Fitting a minibinder to a GNAT family N-acetyltransferase

The target is a GNAT family N-acetyltransferase from Lactobacillaceae, with this sequence: MVAYQTKTFPELTTHELWALYRLRTAVFVVEQTCYYQEVDDADLTATHLLGTDDQGQLVAYARLIPEQDHVRIGRVVVAKAARGNGAGRELVTTAIAAAKAHFPQATQIDIQAQAYLQSFYATLGFQPVSDVYLETGIPHLDMVLPLAHKD

The starting design is a minibinder of 92 residues: SRYRALYARLIPAAEALLAEAERKSREDEFNSAYYDRKIIEYKSAIWLLEELRGGVSAKTERNYYEDLKQFVRDPAFRKAAEDVGLVEILYN

On the target, the site takes in a polar stretch from Val30 to Thr33, the basic Lys80 and Arg83, a helical patch around Ala115 and Tyr116, and a largely hydrophobic run from Val132 to Pro139. The binder meets it mainly with helix 2, flanked by helices 1 and 3. Every structure and binding outcome here is computed, and nothing has been measured. Each step mutates the parent, the best design so far, and is compared with it.

Is Arg37Ile + Ile40Val + Trp47Arg predicted to be better, worse or a tie? Far worse. In the parent's helix 2, Arg37 hydrogen-bonds to the target's Thr33 and the backbones of Gln32 and Thr136, Ile40 packs against Gln32 and Ile138, and Trp47 lies against Ala115, Tyr116 and Val132. The variant has no reliable pose, and the blame cannot be divided among its mutations.

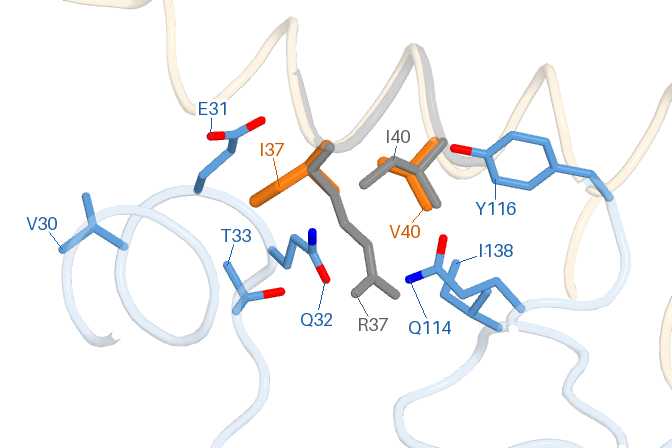
Arg37Ile and Ile40Val laid onto the parent's pose near target Gln32, Thr33 and Ile138, with old side chains gray, new ones orange and target residues blue. These views use one predicted model apiece and draw its polar contacts as dashes; the text goes by what most predictions agree on, which may be fewer bonds.

Does Leu48Arg weaken predicted binding? Yes, greatly. Leu48, on helix 2, only grazes the target's Pro139, yet with arginine the complex cannot be placed with confidence. So light a contact hardly explains this, though a long, charged side chain may sit badly beside a hydrophobic patch.

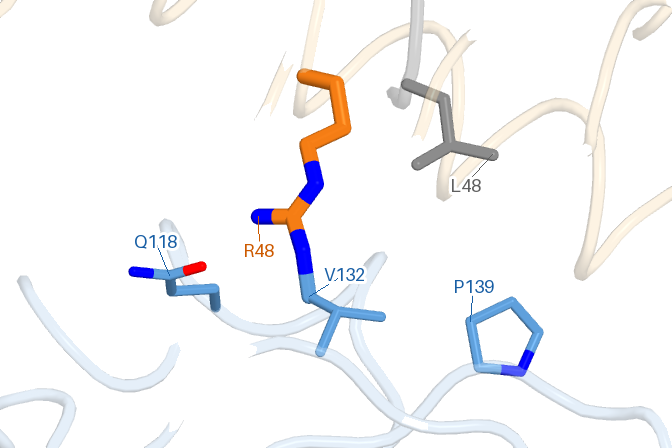
Leu48Arg with target Gln118, Val132 and Pro139.

Would Ser32Ala + Trp47Arg + Tyr64Trp count as affinity maturation? No, predicted affinity falls steeply, and no dependable pose emerges. Alanine lacks the hydroxyl that Ser32 can offer the target's Lys80, arginine replaces the broad ring of Trp47, and tryptophan adds bulk where Tyr64, on helix 3, rests on the target's Val132. Any of these could be responsible.

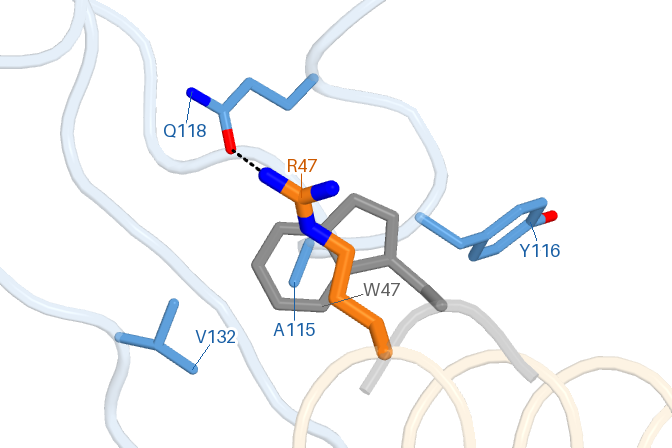
Trp47Arg with target Ala115, Tyr116, Gln118 and Val132.

Where does Lys43Ile stand against the parent? It is predicted to be far worse. Both side chains pack from helix 2 against the target's Tyr116, so the contacts do not explain the loss. Lysine's flexibility or charged tip may matter here.

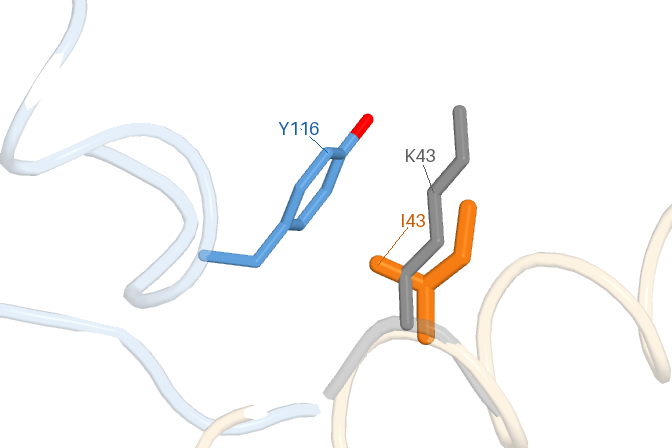
Lys43Ile with target Tyr116.

Is Ala33Glu + Ser44Gly + Tyr64Lys expected to make a weaker binder? Yes, much weaker. In the parent, Ala33, Ser44 and Tyr64 rest on the target's Val30, Pro139 and Val132, respectively. The variant, whose placement is uncertain, brings charges to nonpolar contacts and puts helix-loosening glycine in helix 2. These effects cannot be separated.

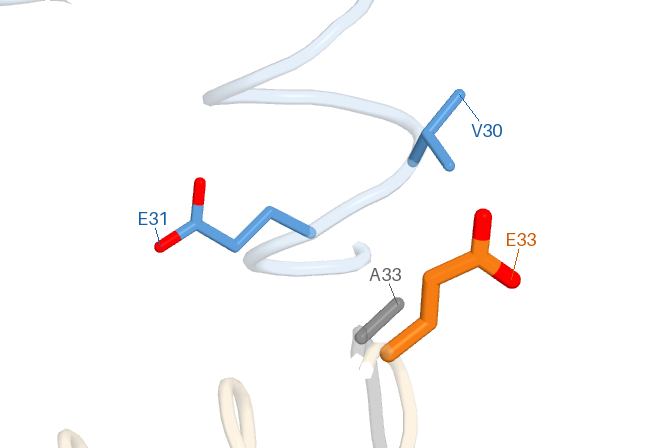
Ala33Glu with target Val30 and Glu31.

Does Lys43Phe mature the predicted affinity? No, it erodes it badly. An aromatic ring might seem a natural partner for the target's Tyr116, but no convincing pose results. With isoleucine also faring poorly, hydrophobicity alone appears to be no substitute for lysine.

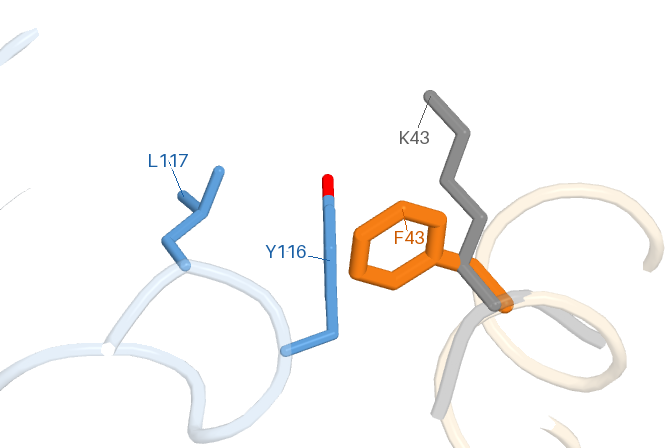
Lys43Phe laid onto the parent's pose, with target Tyr116 and Leu117.

Better, worse or level: what is predicted for Trp47His? Far worse, with no trustworthy pose. Trp47 hydrogen-bonds to the backbone of the target's Ala115 while covering Ala115, Tyr116 and Val132. Histidine can also donate a hydrogen bond, but its smaller, more polar ring probably cannot supply the same reach and packing. This time position 47 is tested alone.

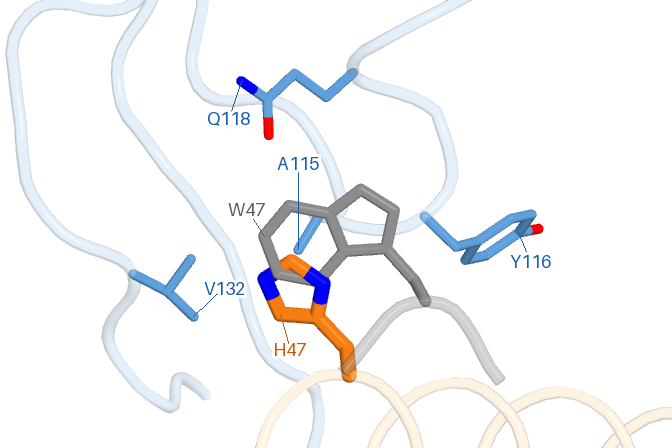
Trp47His with target Ala115, Tyr116, Gln118 and Val132.

Does Arg37His + Ile40Tyr + Lys43Leu weaken binding in the model? Yes, severely, and the binder finds no settled position. Histidine is probably too short for the hydrogen bonds of Arg37, tyrosine may crowd the target's Gln32 and Ile138, and leucine again removes the lysine beside Tyr116. None is isolated here.

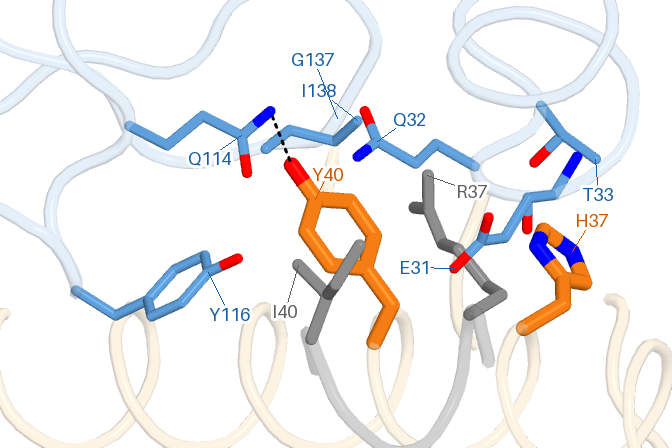
Ile40Tyr and Arg37His with target Gln32, Thr33 and Ile138.

Would Asp36Arg + Trp47Leu + Asp67Trp be a maturing change? No, computed affinity drops sharply. Asp36, on helix 2, forms a salt bridge with the target's Lys80, and arginine reverses that charge. Leucine lacks the hydrogen-bond donor of Trp47, while tryptophan greatly enlarges the helix 3 residue touching the target's Leu134. With no credible pose, these remain only candidate explanations.

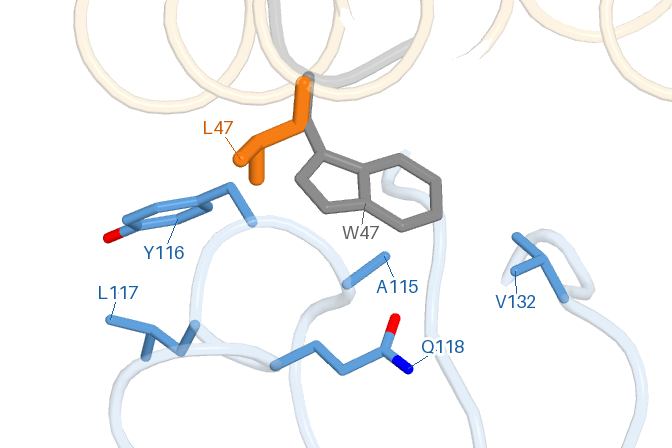
Trp47Leu laid onto the parent's pose, with target Ala115, Tyr116 and Val132.

How does Glu41Trp compare with the parent? The prediction is far worse. Glu41, on helix 2, just brushes the target's Ile138, and the tryptophan variant has no well-defined pose. The old contact explains little, though there may be no room for so large a ring.

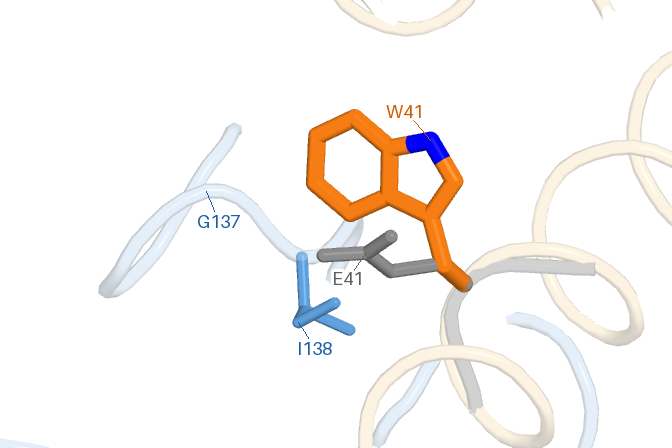
Glu41Trp with target Gly137 and Ile138.

Does Asp36Glu make a weaker binder? No, a stronger one in the prediction, and it becomes the parent. Glutamate still packs against the target's Glu31 and Lys80, and still sits near the like charge of Glu31, but its salt bridge goes to Arg83 instead of Lys80. The binder's Ala33 also gains packing on Glu31, and Arg37 on Gln32. The extra methylene plausibly lets the acid reach a new partner and helix 2 settle more closely.

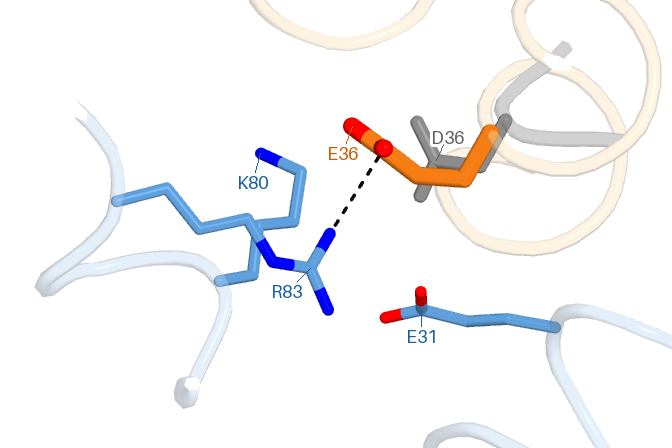
Asp36Glu with target Glu31, Lys80 and Arg83.

Is Ser44Lys expected to mature affinity? No, it erodes it heavily, leaving the pose in doubt. Ser44 sits against the target's Pro139 in the middle of the helix 2 contact face. A long, charged side chain probably cannot fit there.

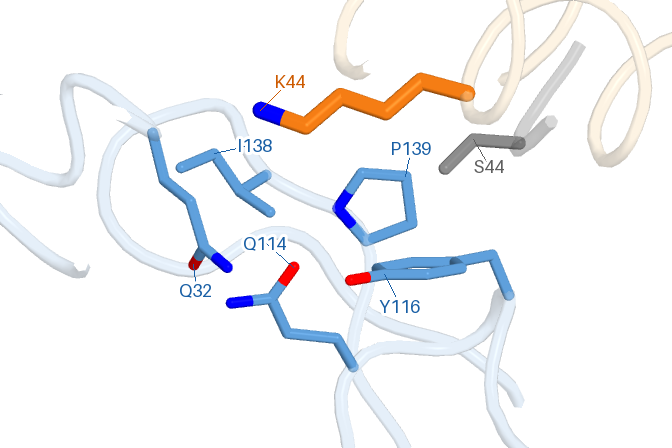
Ser44Lys with target Tyr116, Ile138 and Pro139.

Does Asp67Met come out ahead, behind or even? Far ahead in predicted binding, and it is carried forward. Aspartate packs only on the target's Leu134, whereas methionine spreads across Val132, Tyr133, Leu134 and Pro139. A flexible, nonpolar side chain seems to suit this strand surface much better than a carboxylate. The gain comes even though the binder's Arg37 loses its hydrogen bond to Thr33 and Phe71 loses its packing on Pro139.

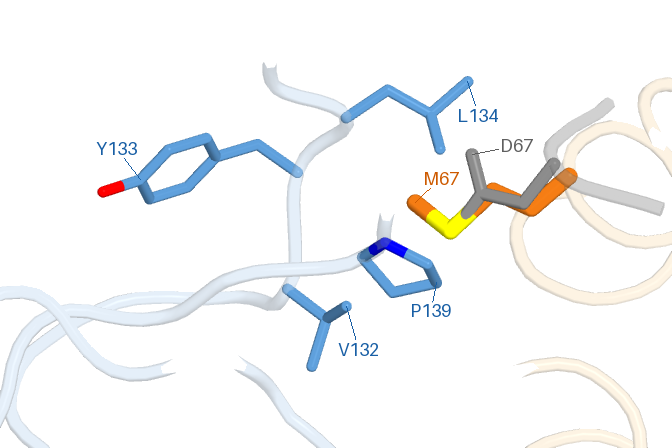
Asp67Met with target Val132, Tyr133, Leu134 and Pro139.

Does Ser25Leu weaken the modelled binding? Yes, it is weaker. In the current parent, Ser25 on helix 1 makes a backbone hydrogen bond with the target's Lys80, while leucine keeps no lasting contact. Its bulk may push this edge of the binder out of position.

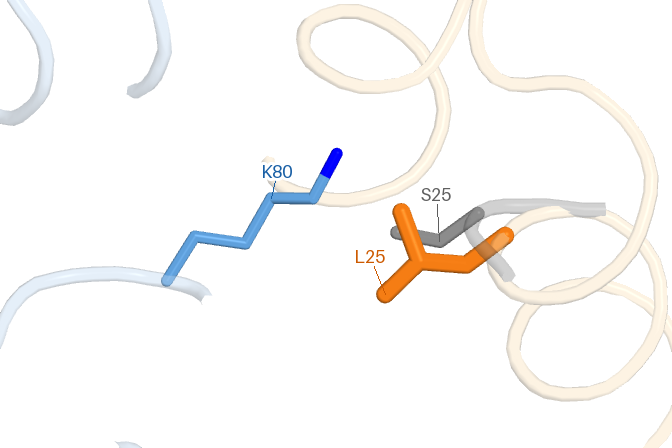
Ser25Leu with target Lys80.

Would Gln70Met count as maturation? No, predicted affinity stays about flat, and the parent is kept. Gln70, on helix 3, packs against the target's Leu134, which methionine only skims. The residue that helps at position 67 thus brings no evident benefit a turn away.

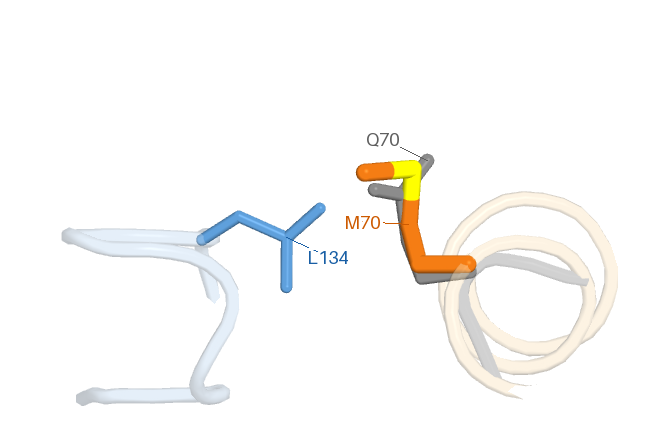
Gln70Met with target Leu134.

Is Ala33Glu + Arg37Val + Glu41Ala better, worse or a tie? Far worse, by prediction. Glu33 keeps the target's Val30 but loses its Glu31, and position 41 still barely reaches Ile138. Val37 merely grazes Glu31, giving up arginine's hydrogen bonds to the Gln32 and Thr136 backbones and its packing on Gln32 and Ile138. The binder's Ser25 also lets go of Lys80. New contacts from its Glu36 to Lys80, Asn63 to Val132 and Phe71 to Pro139 do not compensate. Losing arginine is a likely cause, though it is not tested alone.

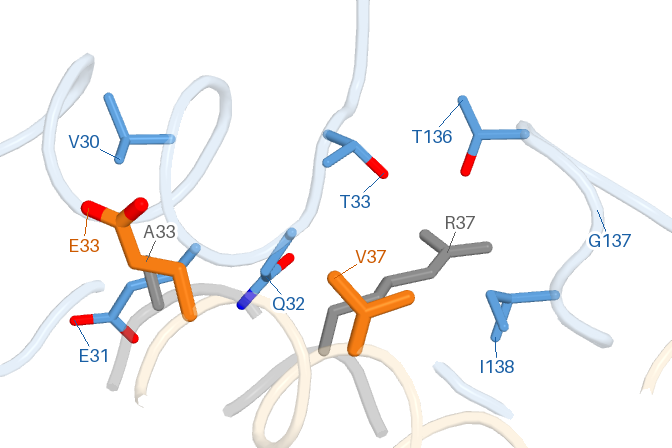
Arg37Val and Ala33Glu with target Val30, Glu31, Gln32, Thr136 and Ile138.

Does Ser25Ala give a weaker binder? No, predicted binding is essentially unchanged, so the parent stays. Alanine preserves the backbone hydrogen bond with the target's Lys80, and the binder's Glu36 gains a salt bridge to that lysine. Set beside leucine, this suggests that small size matters here more than the hydroxyl.

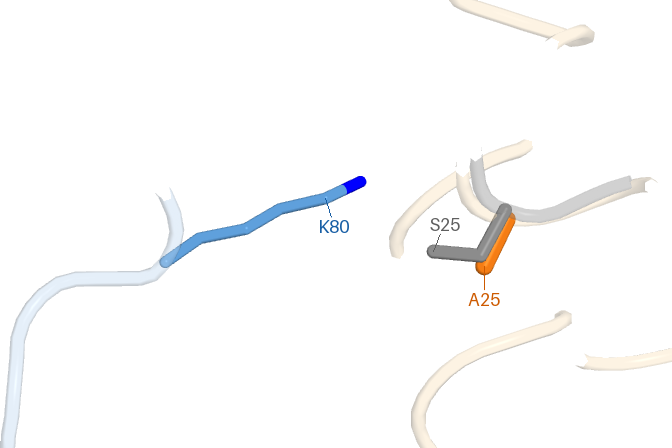
Ser25Ala with target Lys80.

Would Phe30Glu + Ala58Pro + Glu61Arg be considered affinity-maturing? Yes, predicted affinity improves, and the mutations are kept. Position 30 lies in a loop and positions 58 and 61 in helix 3, and none holds a steady target contact before or after. Elsewhere, the binder's Asn63 gains a hydrogen bond to the Val132 backbone and Phe71 regains Pro139. The effect is presumably indirect, perhaps through the seating of helix 3, and no single mutation can claim it.

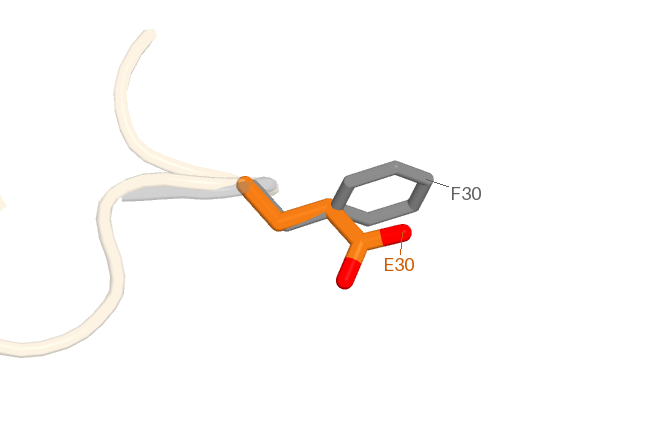
Phe30Glu, with no target residue close enough to be drawn.

This variant is the best overall, carrying Phe30Glu + Asp36Glu + Ala58Pro + Glu61Arg + Asp67Met. It is predicted to bind far better than the starting design, with a confidently modelled interface. Its sequence is: SRYRALYARLIPAAEALLAEAERKSREDEENSAYYERKIIEYKSAIWLLEELRGGVSPKTRRNYYEMLKQFVRDPAFRKAAEDVGLVEILYN

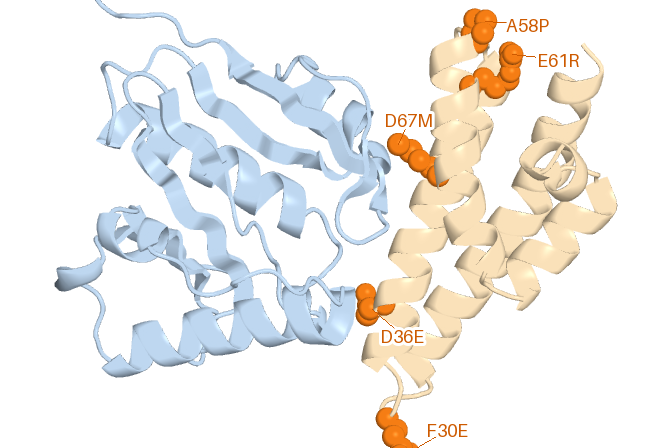
The final complex, with the target pale blue, the binder pale orange and side chains that differ from the start as orange spheres.

So what does this target want from a binder? The predictions favor an interface carried by helix 2, with Trp47 covering the target's Ala115, Tyr116 and Val132, Lys43 against Tyr116, and small Ser44 and nonpolar Leu48 at Pro139. They favor glutamate at 36, within reach of the target's Arg83, and flexible, nonpolar methionine at 67 across Val132 to Leu134 and Pro139. Arg37, with its hydrogen bonds to the target's backbone, looks worth keeping, as do Ala33, Ile40 and Tyr64, although these are changed only in combinations.

The predictions argue against isoleucine or phenylalanine at 43, histidine at 47, long basic side chains at 44 or 48, and tryptophan at 41. Position 25 does best small, as serine or alanine, and position 70 accepts glutamine or methionine. The favored pattern is a conserved helix 2 face, an acid long enough to reach Arg83, and broader hydrophobic packing from helix 3.